The target is a nitroreductase from Bacteroidota.

Target sequence: MKSFFFQLIICFTFLTSFAQDIILVEPQKTGGLPLMETLAKRETNRNFTQDTLTNQQLSNLLWAAVGINRPNGKRTAPTARNAQEIDLYVFMENGVYLYLPVSHTLKLVVPGDKRSVALKQEGFTDCPLVLLFVANYDKMEKFAESDREFYGAVDAGYISQNVYLFCASESLATCAIGMIYRHEIKELLKINGKPILAQIVGIKEL

Starting minibinder: SLEEMRERSSKLHAKLAELKAQGHEVIDELFELDEEGDGDNDEEMEEKEAELVKLMEQILETMLQIEALVAEINQ

Backbone model:
Amino acid sequence: MKSFFFQLIICFTFLTSFAQDIILVEPQKTGGLPLMETLAKRETNRNFTQDTLTNQQLSNLLWAAVGINRPNGKRTAPTARNAQEIDLYVFMENGVYLYLPVSHTLKLVVPGDKRSVALKQEGFTDCPLVLLFVANYDKMEKFAESDREFYGAVDAGYISQNVYLFCASESLATCAIGMIYRHEIKELLKINGKPILAQIVGIKEL
Amino acid sequence: SLEEMRERSSKLHAKLAELKAQGHEVIDELFELDEEGDGDNDEEMEEKEAELVKLMEQILETMLQIEALVAEINQ
């Protein structure tokens, strides 16, 4: 009896630890602050609570960053030659996800908390949400190799600024982070390309 | 429609969260019964254990429904 009780708790804990793919709620594509007010409020903010974003906030954030905003499949952020080569990974406590703009879903890539694997700076590994921008070189075959790194970095910058503006408009904290474990990220995610930049997003600490 | 599938996904995730919360409540009750620590509550222990098993089955079924819905959306 006592052994069975313990076994049930272990099984329940194991079962409930599985992460699933996420179908994001419909993004709200209207509202927010006027552009000039948003720009005036834009800042790096490293002070956040342990609260998670709501499902609606997460959906809106990911769409604003790199979502499809036109019938022809072009995105909120531009890319060189419209390569659309920047893959957006989302690191959360329960797993690492790839954002799929066409379906507006999060595909589970790696279960478990991998935030400390990605970030060199220890002060940010507890942030509820870590975005990672990865240049996918399979989408840049027509670029010279030296141009891939340059345009990958520029194109990640556009997405990062969309995140900064979204967070300013929604009173969220965000900070871009260049000090990342690029080799370990490539092994973890099994990618052909370059991890460019991370960006934390959290609820502002008052 | 895609909007309908997104709404169904939201409901399934809400159901999953509720089932997990109910499971934790049953686990708390099982710990309390175990702390009382005698044979007088064996039947109540067995009833709560059966309840937890049923919740785990519902959790698994809900997880499978979410997986199926994701596959449908991604085609």
């Amino acid at each position: 009896m006592k052994s069975f009780f313990f076994q049930l708790i272990i099984c329940f804990t194991f079962l409930t630890s599985f992460a699933q793919d996420i179908i994001l709620v419909e993004p709200q594509k209207t509202g927010g602050l006027p552009l000039m007010e948003t720009l005036a409020k834009r800042e790096t903010n490293r002070n956040f609570t342990q609260d998670t974003l709501t499902n609606q906030q997460l959906s809106n954030l990911l769409w604003a960053a790199v979502g499809i905003n036109r019938p022809n499949g072009k995105r909120t952020a531009p890319t060189a030659r419209n390569a659309q080569e920047i893959d957006l990974y989302v690191f959360m406590e329960n797993g690492v996800y790839l954002y799929l703009p066409v379906s507006h879903t999060l595909k589970l890539v790696v279960p478990g908390d991998k935030r400390s694997v990605a970030l060199k700076q220890e002060g940010f590994t507890d942030c509820p949400l870590v975005l990672l921008f990865v240049a996918n070189y399979d989408k840049m075959e027509k670029f010279a190799e030296s141009d891939r790194e340059f345009y990958g970095a520029v194109d990640a910058g556009y997405i990062s600024q969309n995140v900064y503006l979204f967070c300013a408009s929604e009173s969220l904290a965000t900070c871009a982070i260049g000090m990342i474990y690029r080799h370990e990220i490539k092994e973890l995610l099994k990618i052909n390309g370059k991890p460019i930049l991370a960006q934390i997003v959290g609820i502002k600490e008052l | 429609s895609l909007e309908e599938m997104r709404e169904r996904s939201s409901k399934l995730h809400a159901k999953l969260a509720e089932l997990k919360a109910q499971g934790h409540e049953v686990i708390d009750e099982l710990f309390e019964l175990d702390e009382e620590g005698d044979g007088d509550n064996d039947e109540e222990m067995e009833e709560k254990e059966a309840e937890l098993v049923k919740l785990m089955e519902q959790i698994l079924e809900t997880m499978l429904q979410i997986e199926a819905l994701v596959a449908e959306i991604n085609q």

All structures and effects on binding described here were computed rather than measured.

The first trial made E67R in the starting design, which served as the template, and it ranked lower. Neither glutamate nor arginine at this site in the binder's second helix held a steady contact with the target, so the contacts did not explain the decline.

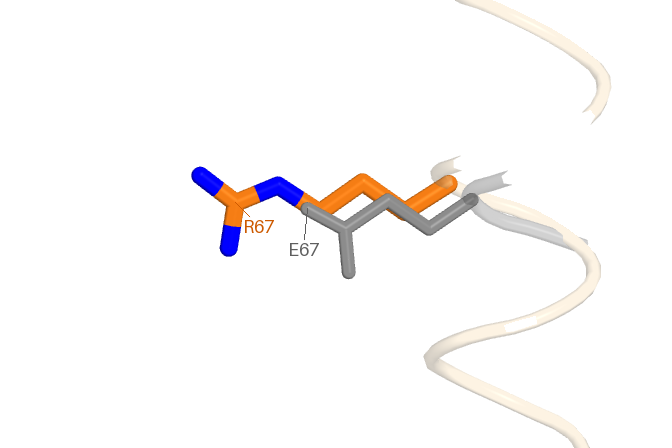
Close-up of E67R, with the old side chain gray and the new one orange; target residues, blue in these views, are too distant to appear. Only one of the repeated predictions is pictured each time, with dashes for its possible hydrogen bonds; the text follows the consensus of the predictions, so the two can differ.

With F31Y+M56L+L60I, computed binding went down. Y31 in the first helix kept the contacts with target F5 and I9, and I60 moved against target L15. However, M56 had spanned target C11, F12 and L15, whereas leucine reached only F12. The shorter, branched side chain may have covered this hydrophobic stretch less well.

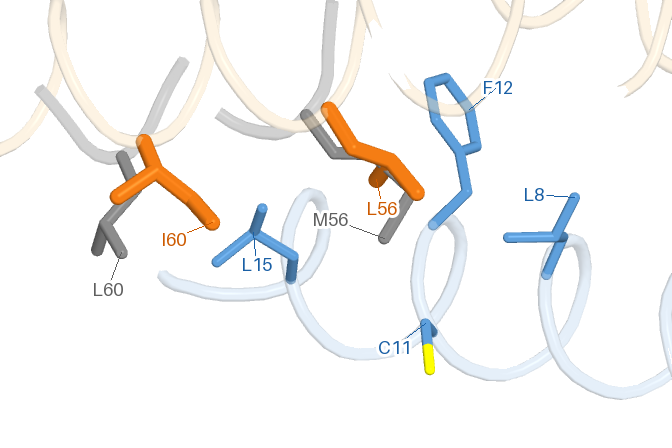
M56L and L60I near target L8, C11, F12 and L15.

G23M+H24Y+I73H was predicted to be very harmful. No reliable bound arrangement emerged, leaving no new contacts to inspect. In the template, H24 had rested on target F12, with G23 just grazing it, and I73 had lain against target I23. Crowding near F12 or a polar ring beside I23 could have been responsible.

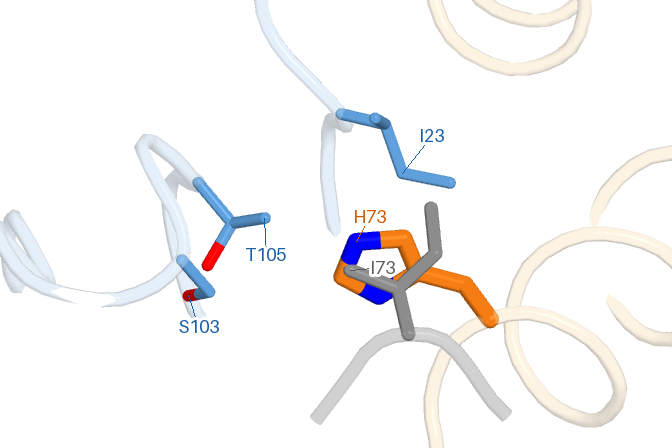
I73H with target I23, S103 and T105.

L16K+E46M+M63I left predicted affinity about the same. K16 formed a hydrogen bond to target Q20, while I63 kept methionine's contacts with target L15 and Q20, added F18, and hydrogen-bonded to Q20 through its backbone. Position 46 lost its contact with target M1, and binder L69 left target I23. Gains and losses may have cancelled, and the template was kept.

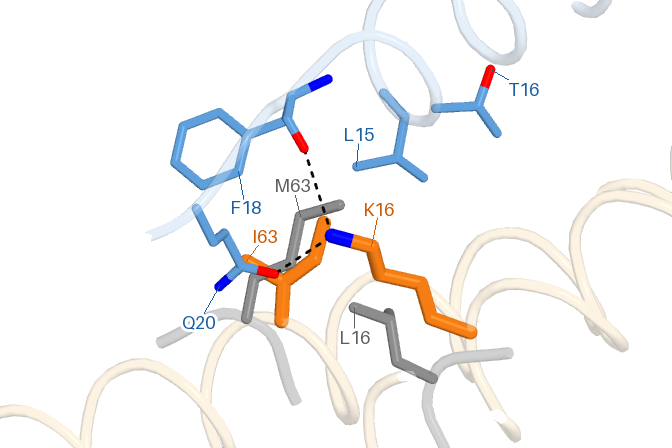
M63I and L16K beside target L15, T16, F18 and Q20.

D34H ranked higher and became the template. The aspartate in the first helix had touched only target F5, whereas histidine lay against both F5 and F6. A largely neutral aromatic ring probably suited these phenylalanines better than a carboxylate, which is costly to remove from water.

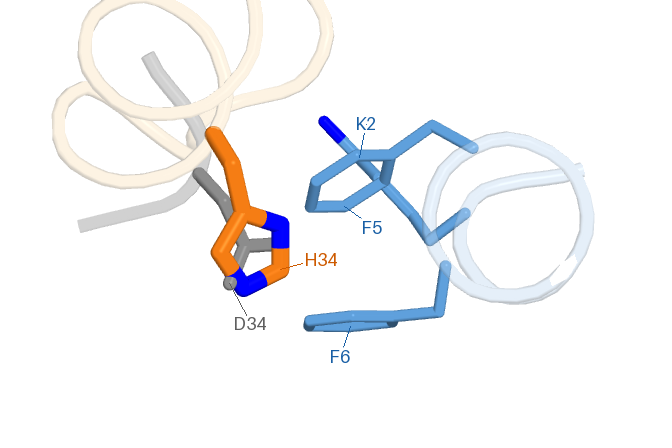
D34H next to target K2, F5 and F6.

Predicted affinity was lower for S9D+V53M+N74H. D9 added a hydrogen bond to the backbone of target I23, and M53 stayed on target L8, as valine had. Near the binder's C-terminus, N74 had hydrogen-bonded to target S103 and T105, which H74 only brushed. That loss, or a charge beside hydrophobic I23, might have outweighed the new bond.

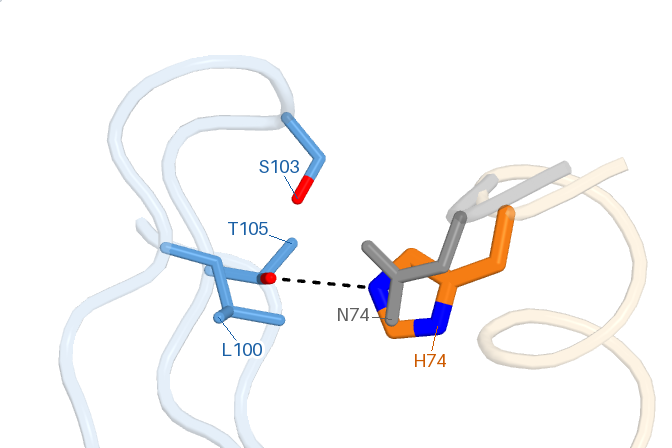
N74H near target L100, S103 and T105.

R6K+H34F+V70I sent computed binding sharply down. F34 retained target F5 and F6 and added K2, while I70 kept valine's contacts with target D21 and I23. The clearest loss was in the first helix: K6 preserved the salt bridge to target E26 but gave up arginine's packing on H104 and its hydrogen bond to the S103 backbone. Lysine's amine probably could not replace the broad guanidinium group, which can engage several partners at once.

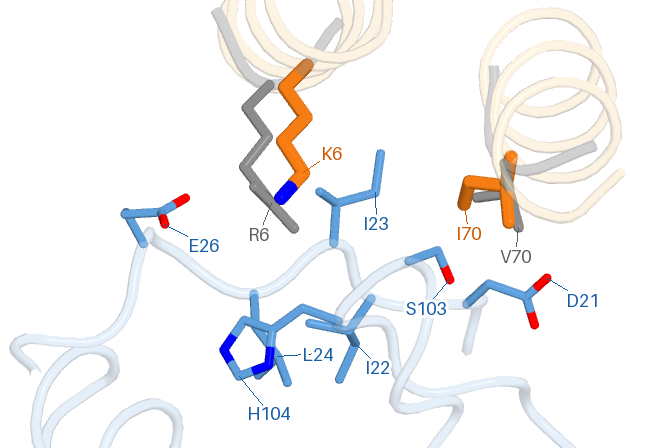
R6K and V70I with target D21, I23, E26, S103 and H104.

M5I+H24W+N74H was predicted to be helpful and was carried forward. W24 offered target F12 a larger aromatic face than histidine had, and I5 lightly touched target I23, where methionine had made no steady contact. This time H74 hydrogen-bonded to target S103, and binder R6 gained contacts with target I23, V25 and the H104 backbone. No single substitution could be credited, but N74H had now appeared in both a losing and a winning combination.

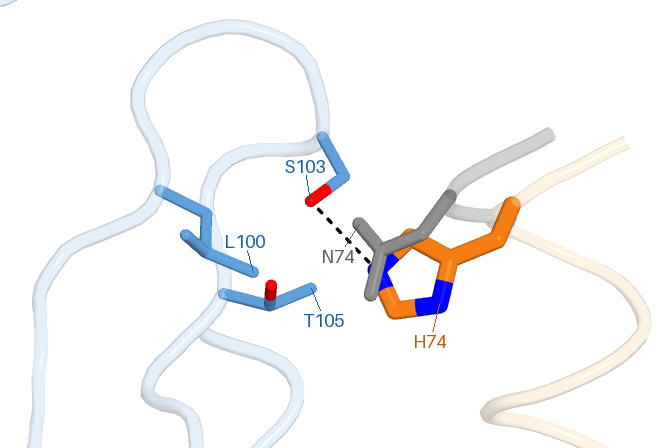
N74H alongside target L100, S103 and T105.

D38K was predicted to be harmless, with no clear benefit, so the template stood. Neither side chain at this position in the binder's loop engaged the target steadily. Nearby D40 gained hydrogen bonds to the backbone of target F4 and F5, without a matching rise in rank.

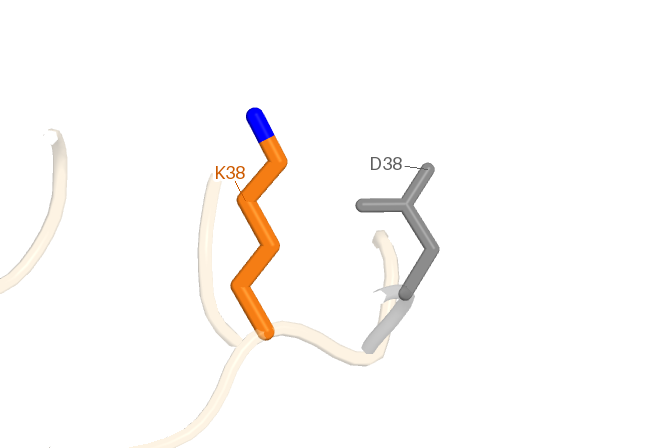
D38K, with the old binder laid onto the new pose and no target residue near enough to draw.

H34D+I73A+H74N ranked far lower. D34 formed a salt bridge with target K2 but lost F6, consistent with the earlier preference for histidine. A73 still touched target I23 but no longer reached T105, while N74 kept the bond to S103. Binder R6 also lost its hydrogen bonds to the backbone of target S103 and H104, suggesting that the grip had loosened at both ends of the interface.

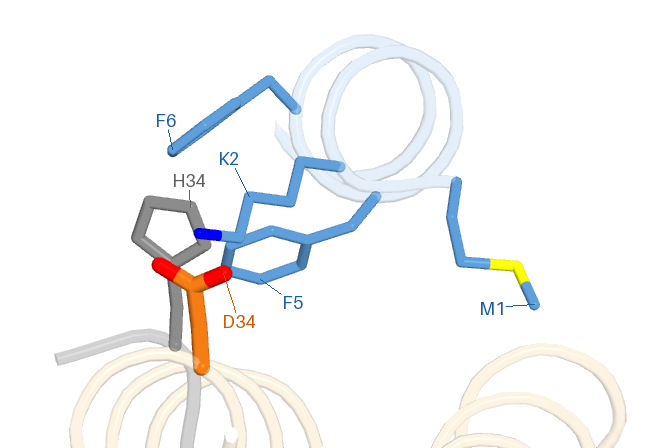
H34D with target M1, K2, F5 and F6.

Computed binding went up with H13N+L30G+F31L, which became the template. N13 gave up a hydrogen bond to the backbone of target D21, and G30 lost most of leucine's contact with target F5. In exchange, L31 reached target F6 as well as F5 and I9, and binder E49 gained a hydrogen bond to the F5 backbone. Smaller side chains may have let the target's N-terminal helix settle more comfortably, though their separate effects were unresolved.

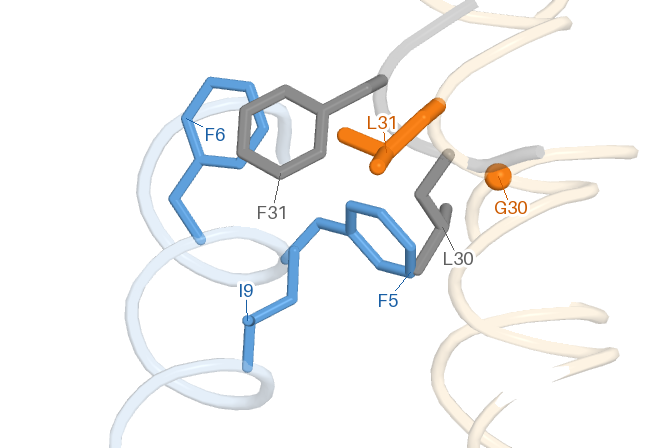
F31L and L30G beside target F5, F6 and I9.

I27V+L31F+L69K was predicted to be severely harmful, and the model could not place the binder with confidence. I27 had contacted target I9 and F12, and L31 had contacted F5, F6 and I9, so shrinking one while enlarging the other may have spoiled the fit. K69 also put a charge where leucine had skimmed target I23.

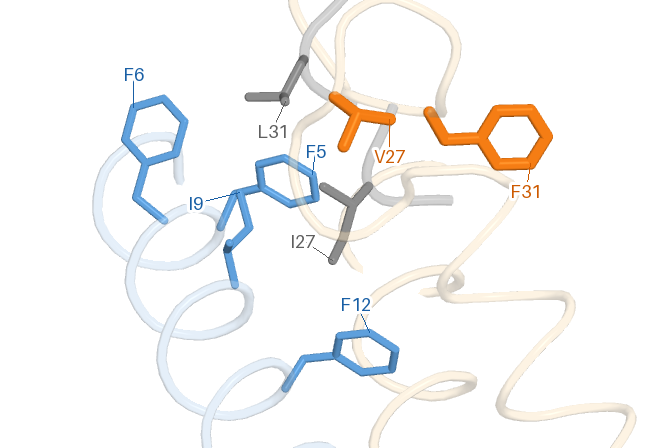
L31F and I27V, laid onto the earlier design's pose, with target F5, F6, I9 and F12.

For I5D+G37I+L52I, predicted affinity was much lower, again without a dependable pose. Binder I5 and loop residue G37 had been marginal to the interface, while L52 in the second helix had lain against target L8 and F12. Moving its branch point could have disturbed that packing, though replacing the loop glycine or adding a charge near target I23 could also have mattered.

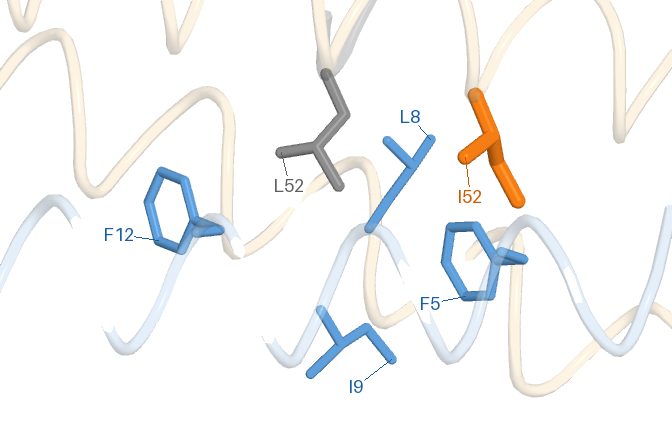
L52I, laid onto the earlier design's pose, with target F5, L8, I9 and F12.

R6P+K20R+M56F ranked lower. P6 touched target I23, V25 and E26 but could not supply arginine's salt bridge or its hydrogen bonds to the backbone of target L24, S103 and H104. R20 lost lysine's bond to the target T16 backbone, and F56 traded target L15 for L8. New nonpolar contacts apparently did not make up for the lost polar ones.

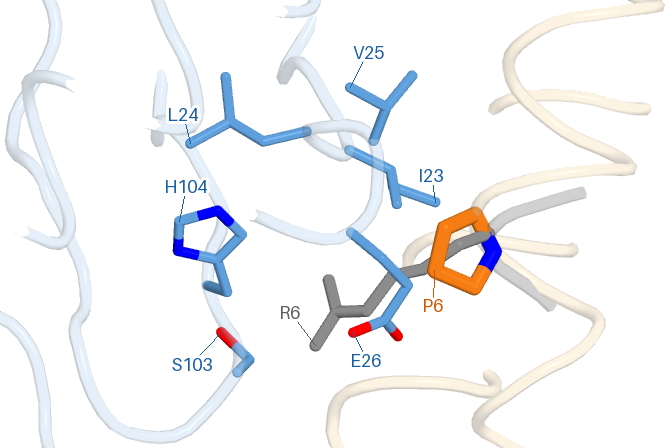
R6P among target I23, L24, V25, E26, S103 and H104.

K20F+E49D+E67P lowered computed binding. D49 added hydrogen bonds to target S3 and the F4 backbone, and F20 spread over target F12, L15 and T16. However, the bonds from binder K20 to the target T16 backbone and from E67 to target Q20 disappeared. Proline may also have distorted the second helix, since binder M63 and I73 both lost packing.

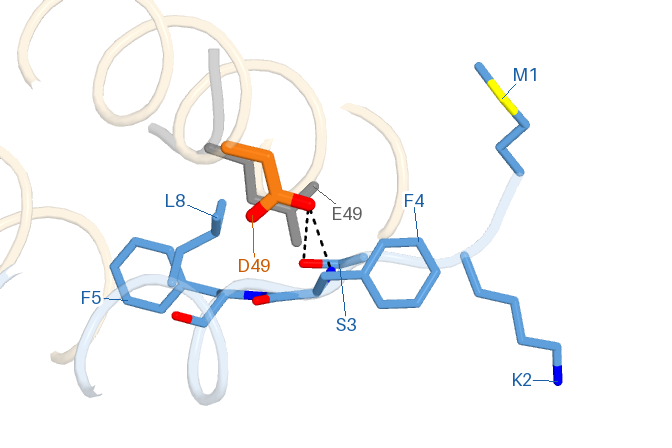
E49D near target S3, F4, F5 and L8.

E3G+R6Y+M63A ranked far below the template. Position 3 had no steady target contact before or after. Y6 lay against target I23 and E26 without arginine's salt bridge or hydrogen bonds, and A63 lost methionine's contact with target F18 and nearly all of that with Q20. Weakening both sites together probably accounted for the drop.

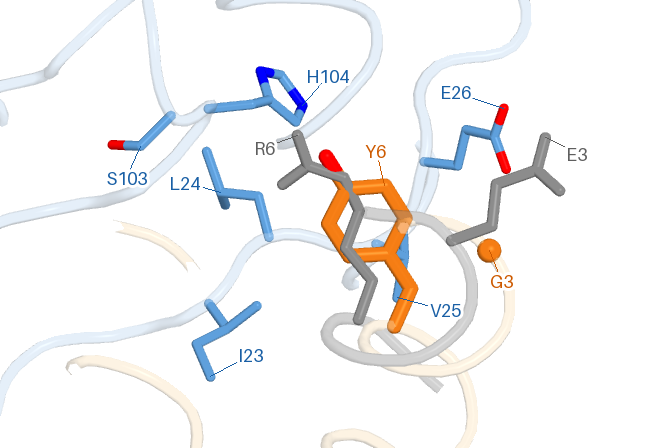
R6Y and E3G with target I23, L24, E26, S103 and H104.

V53M on its own made no appreciable difference to predicted affinity and was not kept. Methionine reached target F4 in addition to L8, while binder L31 lost target I9. This suggested that V53M had not driven the earlier decline with S9D+V53M+N74H, although the template had since changed.

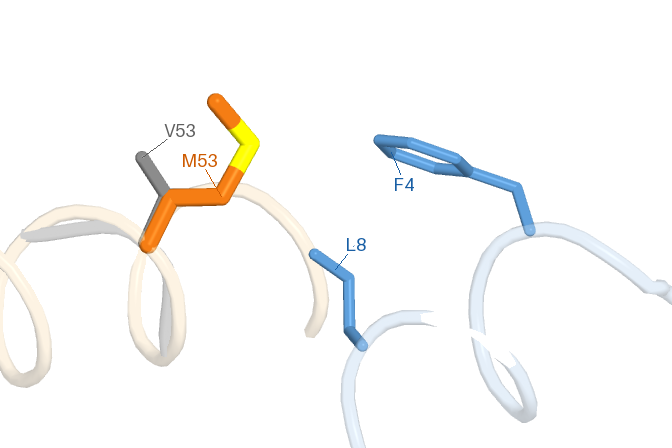
V53M beside target F4 and L8.

K20E+N41D+H74N was predicted to be harmful. E20 still touched target T16 but, lacking lysine's donor group, lost the hydrogen bond to its backbone. N74 bonded to target S103 but not T105, whereas histidine had engaged both. Loop position 41 made no steady target contact in either form.

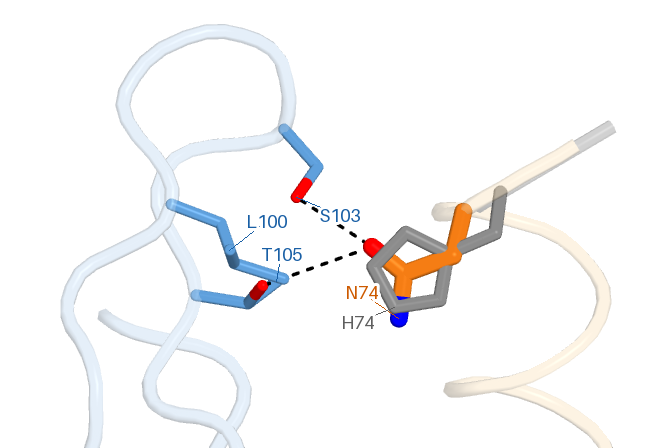
H74N with target L100, S103 and T105.

The best design overall carried M5I+H13N+H24W+L30G+F31L+D34H+N74H. It ranked far higher than the starting design, and its interface was predicted with confidence.

Final sequence: SLEEIRERSSKLNAKLAELKAQGWEVIDEGLELHEEGDGDNDEEMEEKEAELVKLMEQILETMLQIEALVAEIHQ

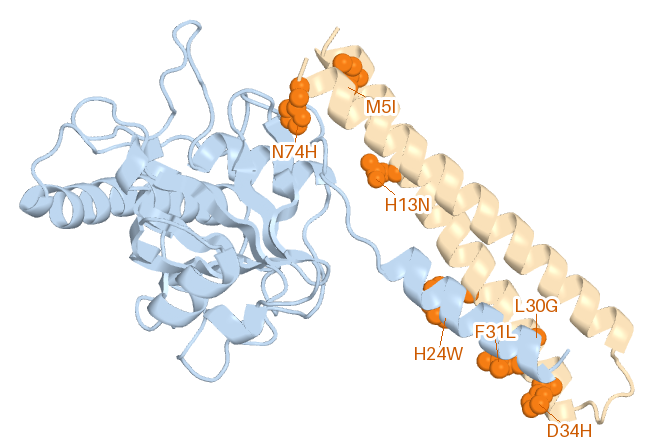
The final complex, with the target pale blue, the binder pale orange and side chains that differ from the start shown as orange spheres.

The predictions favored a largely hydrophobic surface against the target's N-terminal helix, from F4 to L15. Binder W24, I27, L31 and H34 supplied it from the first helix, and M45, L52, V53, M56 and I59 from the second. Histidine over aspartate at 34 was the only gain traced to a single substitution; tryptophan at 24, glycine at 30 and leucine at 31 were favored within combinations. Farther along, a sizeable nonpolar residue at 63 covered target F18 and Q20, and V70 and I73 covered target I23.

The predictions also favored specific polar contacts: arginine at 6 for target E26 and the backbone of L24, S103 and H104, lysine at 20 for the T16 backbone, glutamate at 67 near Q20, and histidine at 74 for S103 and T105. Every variant replacing binder R6, K20, M56 or E67 ranked lower, although mostly alongside other substitutions. Combinations that put proline in a helix, cut 63 or 73 down to alanine, or altered I27 or L52 were likewise disfavored, and extra contacts alone did not reliably raise predicted affinity.